Side-chain substitutions in a minibinder against a RelE/ParE family toxin

This site asks a binder to cover hydrophobic side chains while satisfying the hydroxyls, charges and exposed backbone that lie among them. It spans a strand and neighboring helices of a bacterial RelE/ParE family toxin from a type II toxin-antitoxin system. All structures and binding effects described here are computed predictions, not measurements.

Target sequence: MYQVNFTSNAESDLSRLDPPVAQQVLRKLKWLAENIDAIKPEPLTGQWQGVFKLRVGDYRVLYTYDRTQNKIVVHFVRHRREVYKSK

Starting binder, 66 residues: SPKLTPEMMRVFRRMVRIIQRTVRNSGLEGEARERLRSEAFSALLAAFYALLNGAADDDDDEDEDD

Modelled complex:
């Protein structure tokens, strides 16, 4: 089972979610930590090389992982519209 | 099944702010600062996962105060 760490940006993003969205994100992150070796992580676009997305309703969890250390790092939790904008 | 209530979310937000302020005021920098922040947040999450499951895991009552 992978350890899940958060950047300070991800901590703030999580704390600002509405309760039902936050619960869905927490549940899906637990599922990811348990299942990441059995799935093919979905990569982001080329400007985000090495970063992967986890879909949670209208939100995306942007993360990296390291199989040798069994670690996941969550960088952001953003609405899907904010992931694909050039901002 | 347990649910994340608005009240629990308000506590969660407050605890995140406390962690961030505590880390800022610690005087630590670089890796030590990141480790403190990350470990504190991980403990907060573990507490919240346990809180969400607390009603289903009610077999630990040997905790008499003495």
């Amino acid at each position: 089972m992978y350890q899940v760490n958060f950047t300070s940006n991800a901590e703030s993003d999580l704390s600002r979610l509405d309760p039902p969205v936050a619960q869905q994100v927490l549940r899906k992150l637990k599922w990811l930590a348990e299942n990441i070796d059995a799935i093919k992580p979905e990569p982001l676009t080329g400007q985000w090389q090495g970063v992967f997305k986890l879909r949670v309703g209208d939100y995306r969890v942007l993360y990296t992982y390291d199989r040798t250390q069994n670690k996941i790092v969550v960088h952001f939790v953003r609405h899907r519209r904010e992931v694909y904008k050039s901002k | 099944s347990p649910k994340l209530t608005p009240e629990m979310m308000r506590v969660f937000r407050r605890m995140v702010r406390i962690i961030q302020r505590t880390v800022r005021n610690s005087g630590l920098e670089g890796e030590a600062r990141e480790r403190l922040r990350s470990e504190a947040f991980s403990a907060l999450l573990a507490a919240f996962y346990a809180l969400l499951n607390g009603a289903a895991d009610d077999d630990d009552d040997e905790d008499e105060d003495d």

The binder meets the site with an N-terminal loop and two helices. Each step alters the working design, the best so far, and is compared with it. Residues belong to the binder unless marked as the target's.

Step 1 makes S42Q in helix 2, where serine only grazes target V4 and N5. Predicted affinity rises, and Q42 enters the working design. Glutamine hydrogen-bonds to the target V4 backbone, probably because its extra length reaches the strand. Q20 also gains hydrogen bonds to target E11 and the target S8 backbone.

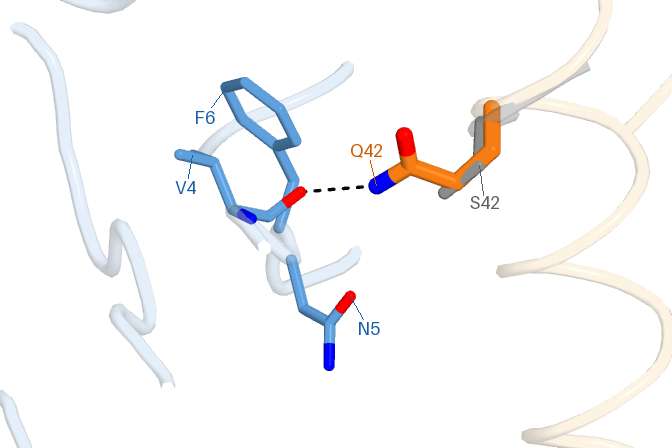
S42Q beside target V4, N5 and F6, with the old side chain gray, the new one orange and target residues blue. Only one of the repeated predictions is pictured each time, with dashes for its possible hydrogen bonds; the text goes by what most predictions agree on, which may be fewer bonds.

Step 2 tries T5R at a loop position that brushes target P19. The variant ranks far lower. Arginine finds no lasting partner and the binder shifts, parting L4 from target A22, and M9 and F12 from target S15. Threonine's faint contact does not explain so large an effect.

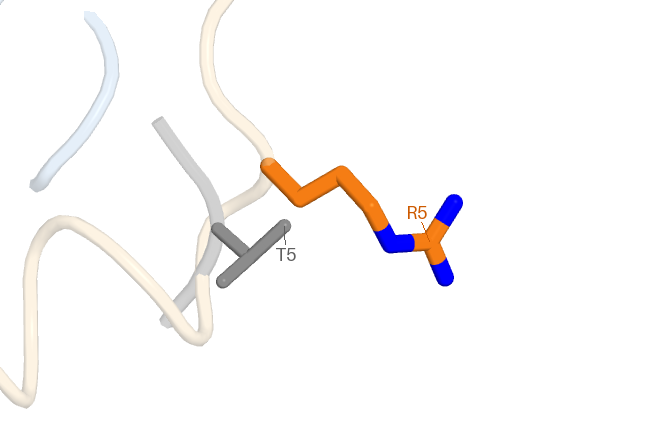
T5R, with no target residue near enough to be drawn.

Step 3 is R13F in helix 1, where arginine rests against target S15 and hydrogen-bonds to its backbone. Predicted affinity falls sharply. Phenylalanine contacts target L14, S15, P19 and A22, but the binder moves and its loop loses backbone hydrogen bonds to target Q23 and R27. The ring may find its hydrophobic partners at the loop's expense.

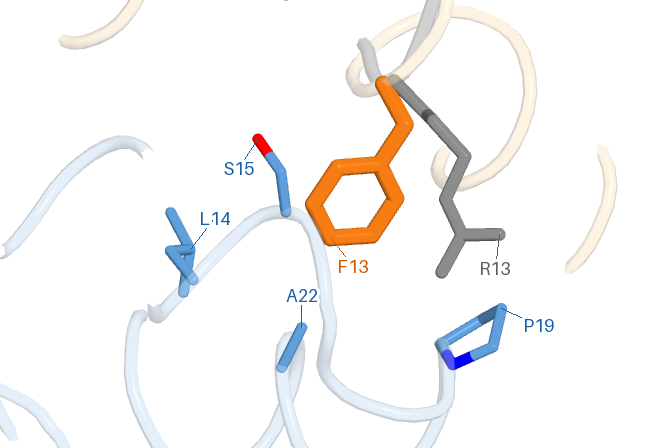
R13F near target L14, S15, P19 and A22, with the old binder overlaid on the new pose.

Step 4 combines R37T, F41Y and L45K in helix 2. R37 forms a salt bridge with target E11 and a hydrogen bond to the target F6 backbone, while F41 and L45 lie against that same phenylalanine. The combination ranks far worse, with no reliable placement on the target. Losing the salt bridge and making the packing surface more polar could both contribute.

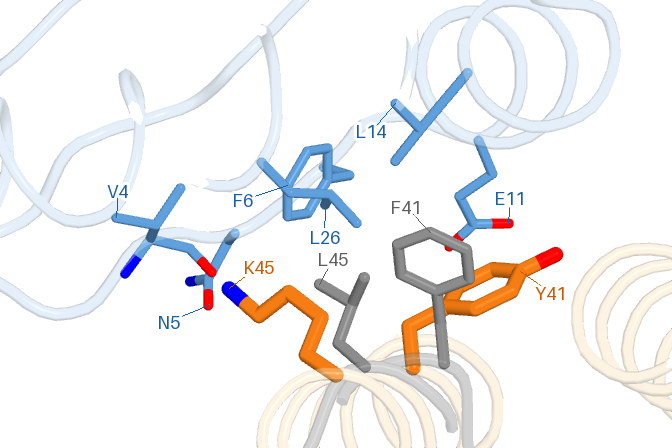
F41Y and L45K, overlaid on the earlier pose, near target F6, E11, L14 and L26.

Step 5 introduces F12H in helix 1, where the phenyl ring covers target L14 and S15. It is predicted to be severely damaging, and the binding geometry becomes uncertain. A smaller, more polar ring is probably a poor partner for the target's leucine.

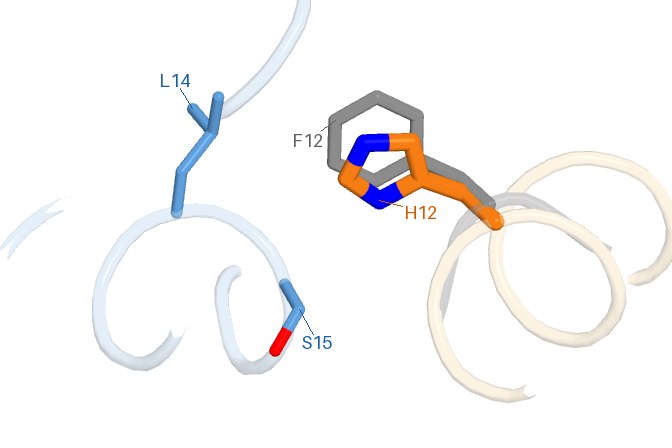
F12H beside target L14 and S15.

Step 6 makes K3R, L4Q and Q20V. In the loop, K3 skims target Q23 and L4 sits against target A22 and Q23. In helix 1, Q20 hydrogen-bonds to target S8, E11 and S12. The variant greatly underperforms in silico and yields no trustworthy complex. Both a hydrophobic side chain and a polar one lose their character, and this step cannot separate the effects.

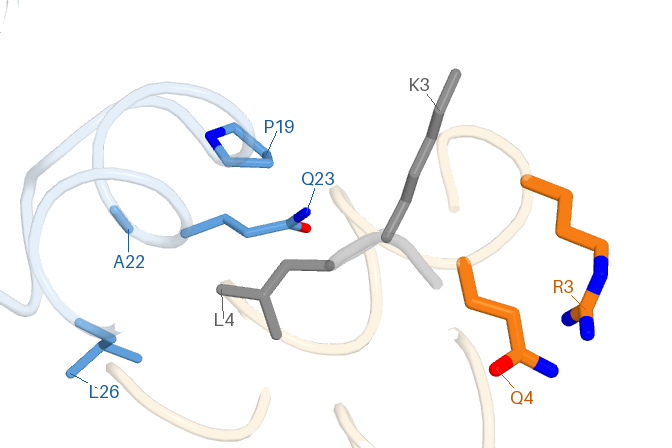
L4Q and K3R, overlaid on the earlier pose, near target P19, A22, Q23 and L26.

Step 7 makes L4V alone, shortening the leucine that touches target A22 and Q23. The design ranks lower. Valine keeps the backbone hydrogen bond and packing with target Q23 but trades target A22 for P19. Its shorter, branched side chain may fill this surface less well.

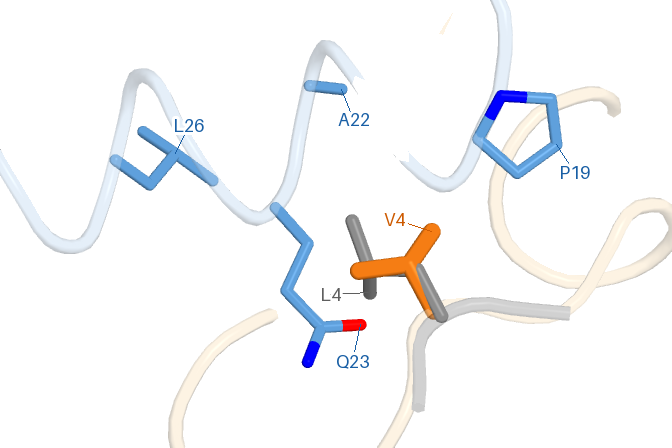
L4V near target P19, A22, Q23 and L26.

Step 8 makes Q20V alone, removing the amide that bonds to target E11, S12 and the backbone of S8. Predicted affinity falls steeply, and no dependable pose emerges. Valine's side chain cannot hydrogen-bond, which is the likely cause. This substitution could account for step 6 by itself, though that does not clear K3R or L4Q.

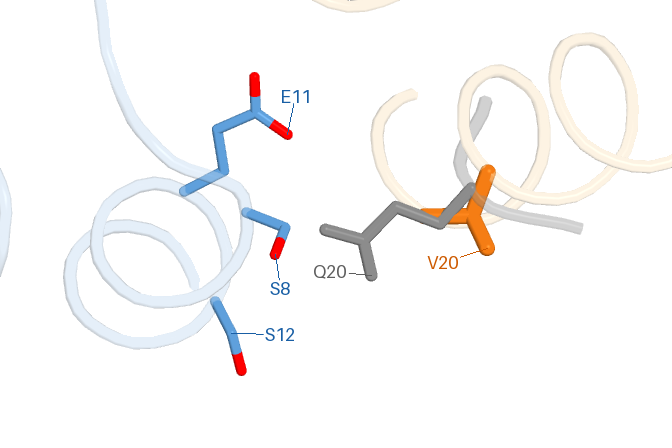
Q20V beside target S8, E11 and S12.

Step 9 brings together P6E, F41Y and Y49K. P6, in helix 1, touches target P19, and F41 meets target F6 and E11. Y49, in helix 2, lies against target L26 and K30 and bonds to the leucine's backbone. The result ranks far lower, with its position unresolved. New charges at packing positions may be costly. F41Y also appears in step 4, but its own effect remains unknown.

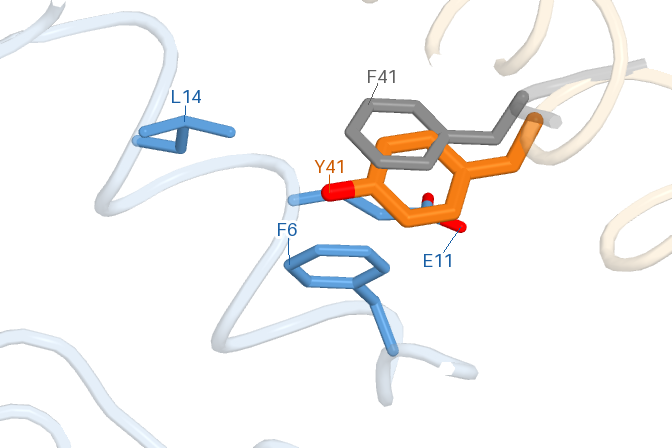
F41Y, overlaid on the earlier pose, near target F6, E11 and L14.

Step 10 applies L4F, Q42N and E62D. L4 contacts target A22 and Q23, Q42 bonds to the target V4 backbone, and E62, in the tail, has no stable partner. The variant underperforms in silico. F4 extends its contacts to target P19 and L26, N42 loses the strand hydrogen bond, and D62 stays unengaged. Asparagine may be too short, although a cost from the bulkier F4 cannot be excluded.

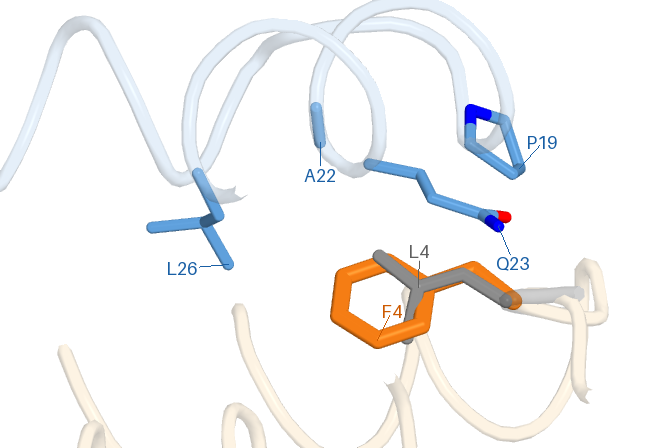
L4F near target P19, A22, Q23 and L26.

Step 11 makes P2N, R13V and Y49V. The P2 backbone bonds to target Q23 and R27, R13 engages target S15, and Y49 covers target L26 and K30. Together they are predicted to be highly damaging. No reliable contacts are available to explain this, though valine's low helix propensity could matter at both helical positions.

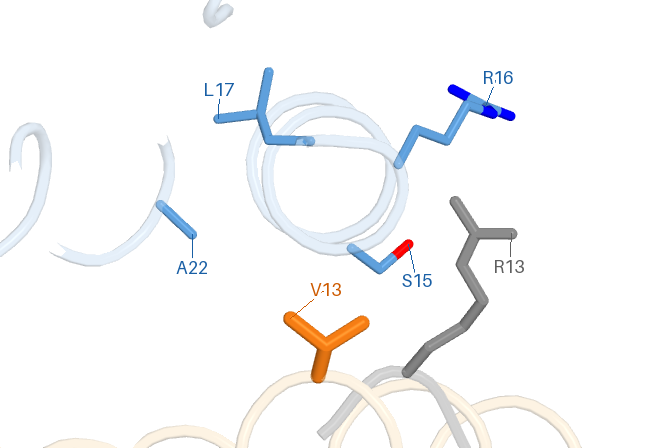
R13V near target S15, R16, L17 and A22.

Step 12 combines L4Y, M9S and R37Y. L4 rests on target A22 and Q23, M9 in helix 1 spans target S15, P19 and A22, and R37 pairs with target E11. The design ranks far worse and cannot be placed with confidence. Serine offers little of methionine's packing surface and tyrosine lacks arginine's charge, so several losses may add up.

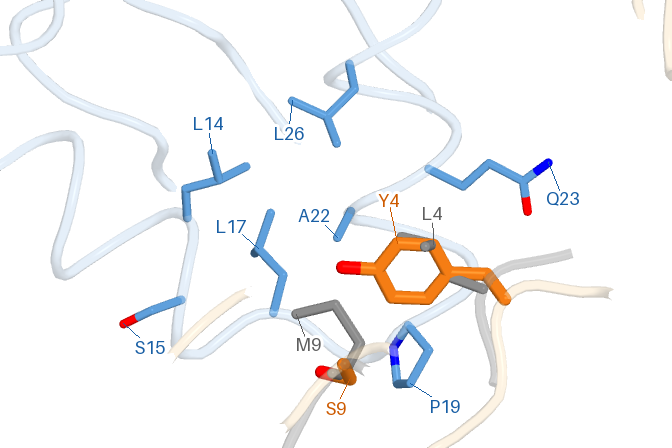
L4Y and M9S near target S15, P19, A22 and Q23.

Step 13 reverses a charge with R13D, at the position that contacts target S15 and its backbone. The substitution is predicted to be tolerated, ranking about level, and the working design keeps R13. Aspartate still touches and hydrogen-bonds to target S15, though P2 loses its bond to target R27. Set beside R13F, this suggests that a polar contact matters more here than positive charge.

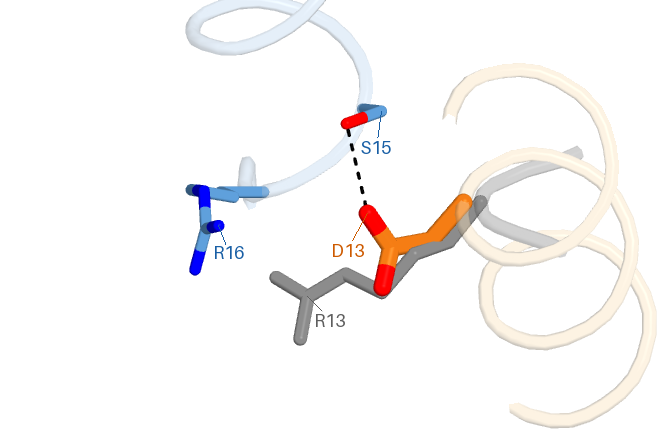
R13D beside target S15 and R16.

Step 14 is F41M, replacing the ring that lies against target F6 and E11. Predicted affinity falls by a wide margin. Methionine reaches the same residues, but the binder shifts, and P2, L4 and M9 lose contacts with target R27, A22 and S15, respectively. The rigid ring may set the binder's orientation in a way that a flexible chain cannot.

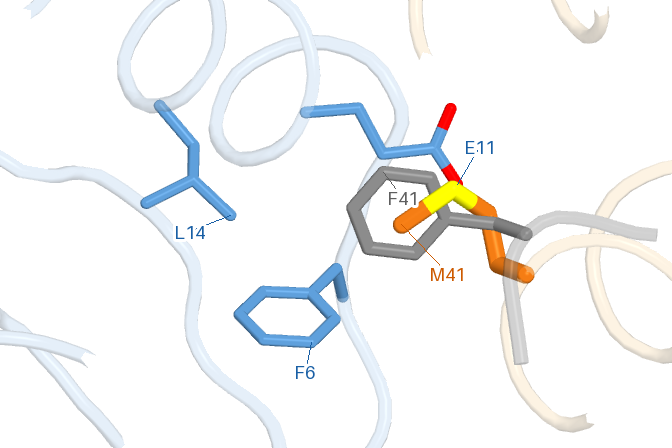
F41M near target F6, E11 and L14.

Step 15 makes P2G, Q42H and Y49D. P2 bonds through its backbone to target Q23 and R27, Q42 bonds to target V4, and Y49 lies on target L26 and K30. The variant ranks higher, and all three substitutions pass into the working design. H42 keeps the strand hydrogen bond and adds packing against target N5. G2 retains only the bond to target Q23, and D49 has no persistent contact. Meanwhile L45 gains target L26, and L4 exchanges target A22 for P19. Histidine's fit is a plausible source of the gain, but no substitution can be credited separately.

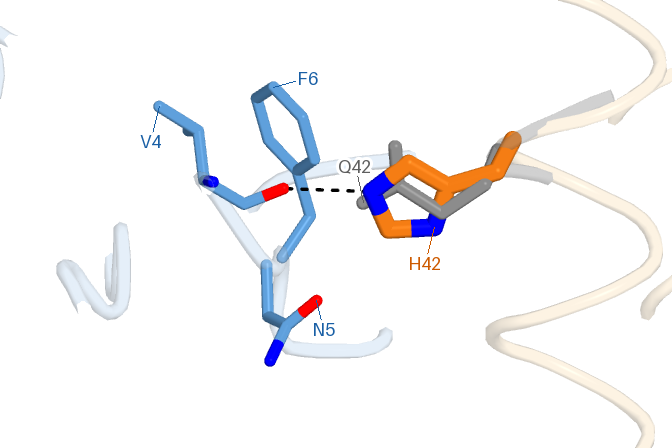
Q42H beside target V4, N5 and F6.

Step 16 tries V16I, F41M and D58R. V16, in helix 1, touches target E11 and S15, F41 meets target F6 and E11, and D58 is unengaged in the tail. The design ranks worse. I16 and M41 keep those partners and R58 finds none, but F12 leaves target L14 and S15, and R37 loses its bond to the target F6 backbone. Given step 14, F41M is a likely contributor.

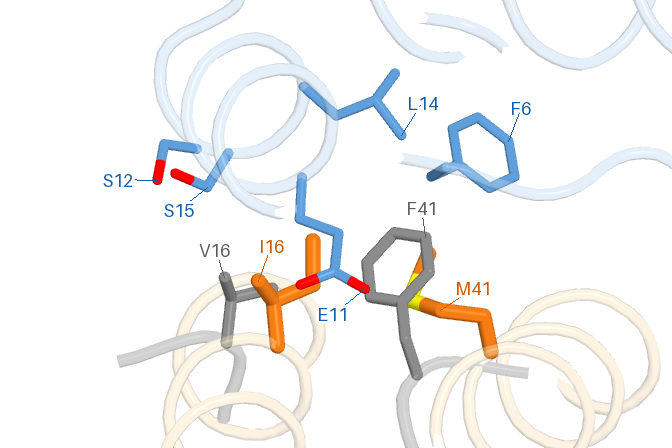
V16I and F41M near target F6, E11, L14 and S15.

Step 17 combines V16I, Q20R and D49F. V16 sits against target E11 and S15, Q20 bonds to target S8, E11 and S12, and D49 has no regular partner. The variant underperforms heavily in silico. I16 adds target L14, R20 forms a salt bridge with target E11, and F49 reaches target M1, V4, L26, L29 and K30. However, the binder moves, and G2, L4 and M9 lose contacts with target Q23, P19 and S15, respectively. The new interactions seem to compete with the existing arrangement.

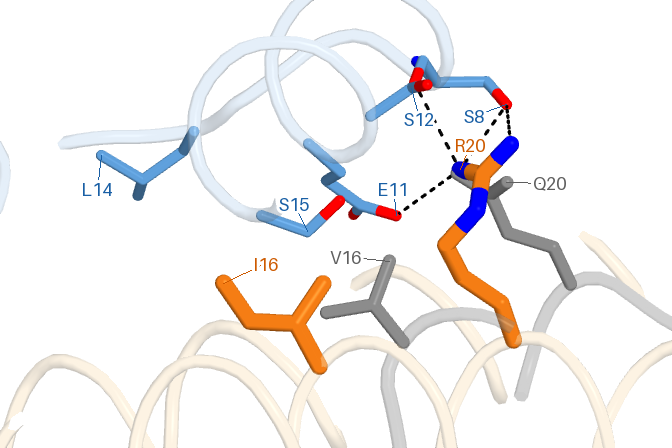
Q20R and V16I near target S8, E11, S12, L14 and S15.

Step 18 makes K3D, E31R and F41M. K3 lightly touches target Q23, E31 in helix 2 has no lasting contact, and F41 rests on target F6 and E11. Predicted affinity falls sharply, leaving no well-defined complex. Loss of the F41 ring is again a reasonable suspect, and the charge reversals may add to it.

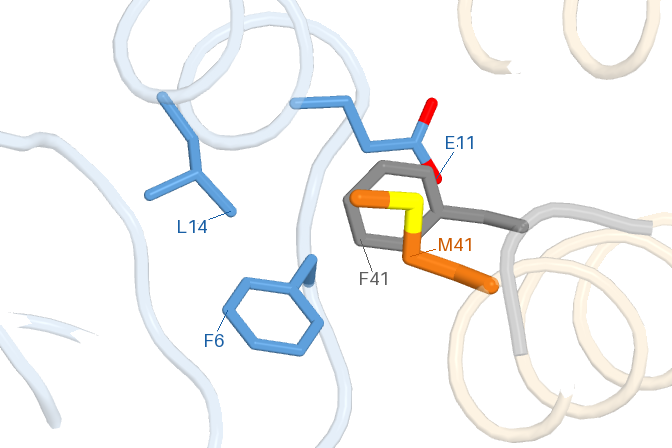
F41M beside target F6, E11 and L14.

The best design overall comes from step 15. It differs from the start by P2G, S42H and Y49D, ranks far better than the start, and has a confidently predicted interface.

Final sequence: SGKLTPEMMRVFRRMVRIIQRTVRNSGLEGEARERLRSEAFHALLAAFDALLNGAADDDDDEDEDD

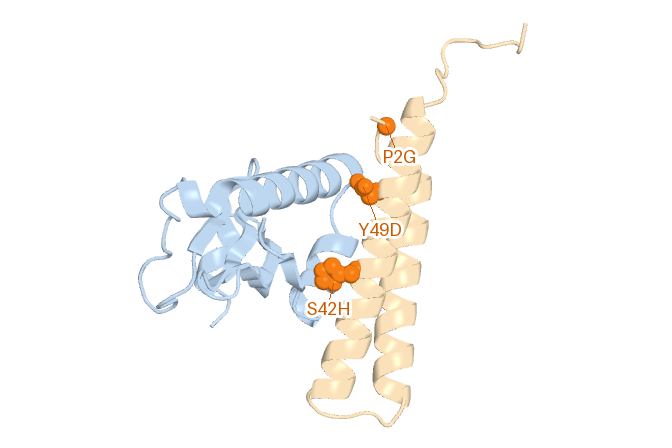
The final complex, with the target pale blue, the binder pale orange and side chains that differ from the start as orange spheres.

Against this target, the predictions favor hydrophobic packing bordered by well-placed polar groups. The packing comes from phenylalanines at binder positions 12 and 41, against target L14 and F6 respectively. L45 supports them at target F6 and L26, and L4, P6 and M9 gather around target P19. The favored polar groups are glutamine at 20 for target S8, E11 and S12, and histidine or glutamine at 42, long enough to reach the target V4 backbone. R37 supplies a salt bridge to target E11, though it is never varied alone. Position 13 accepts either arginine or aspartate, and position 49 need not touch the target.

The predictions disfavor histidine at 12, methionine at 41, valine at 4 or 20, arginine at 5 and phenylalanine at 13. They also argue against adding hydrophobic contacts when the price is a shifted binder and lost hydrogen bonds between its loop and the target.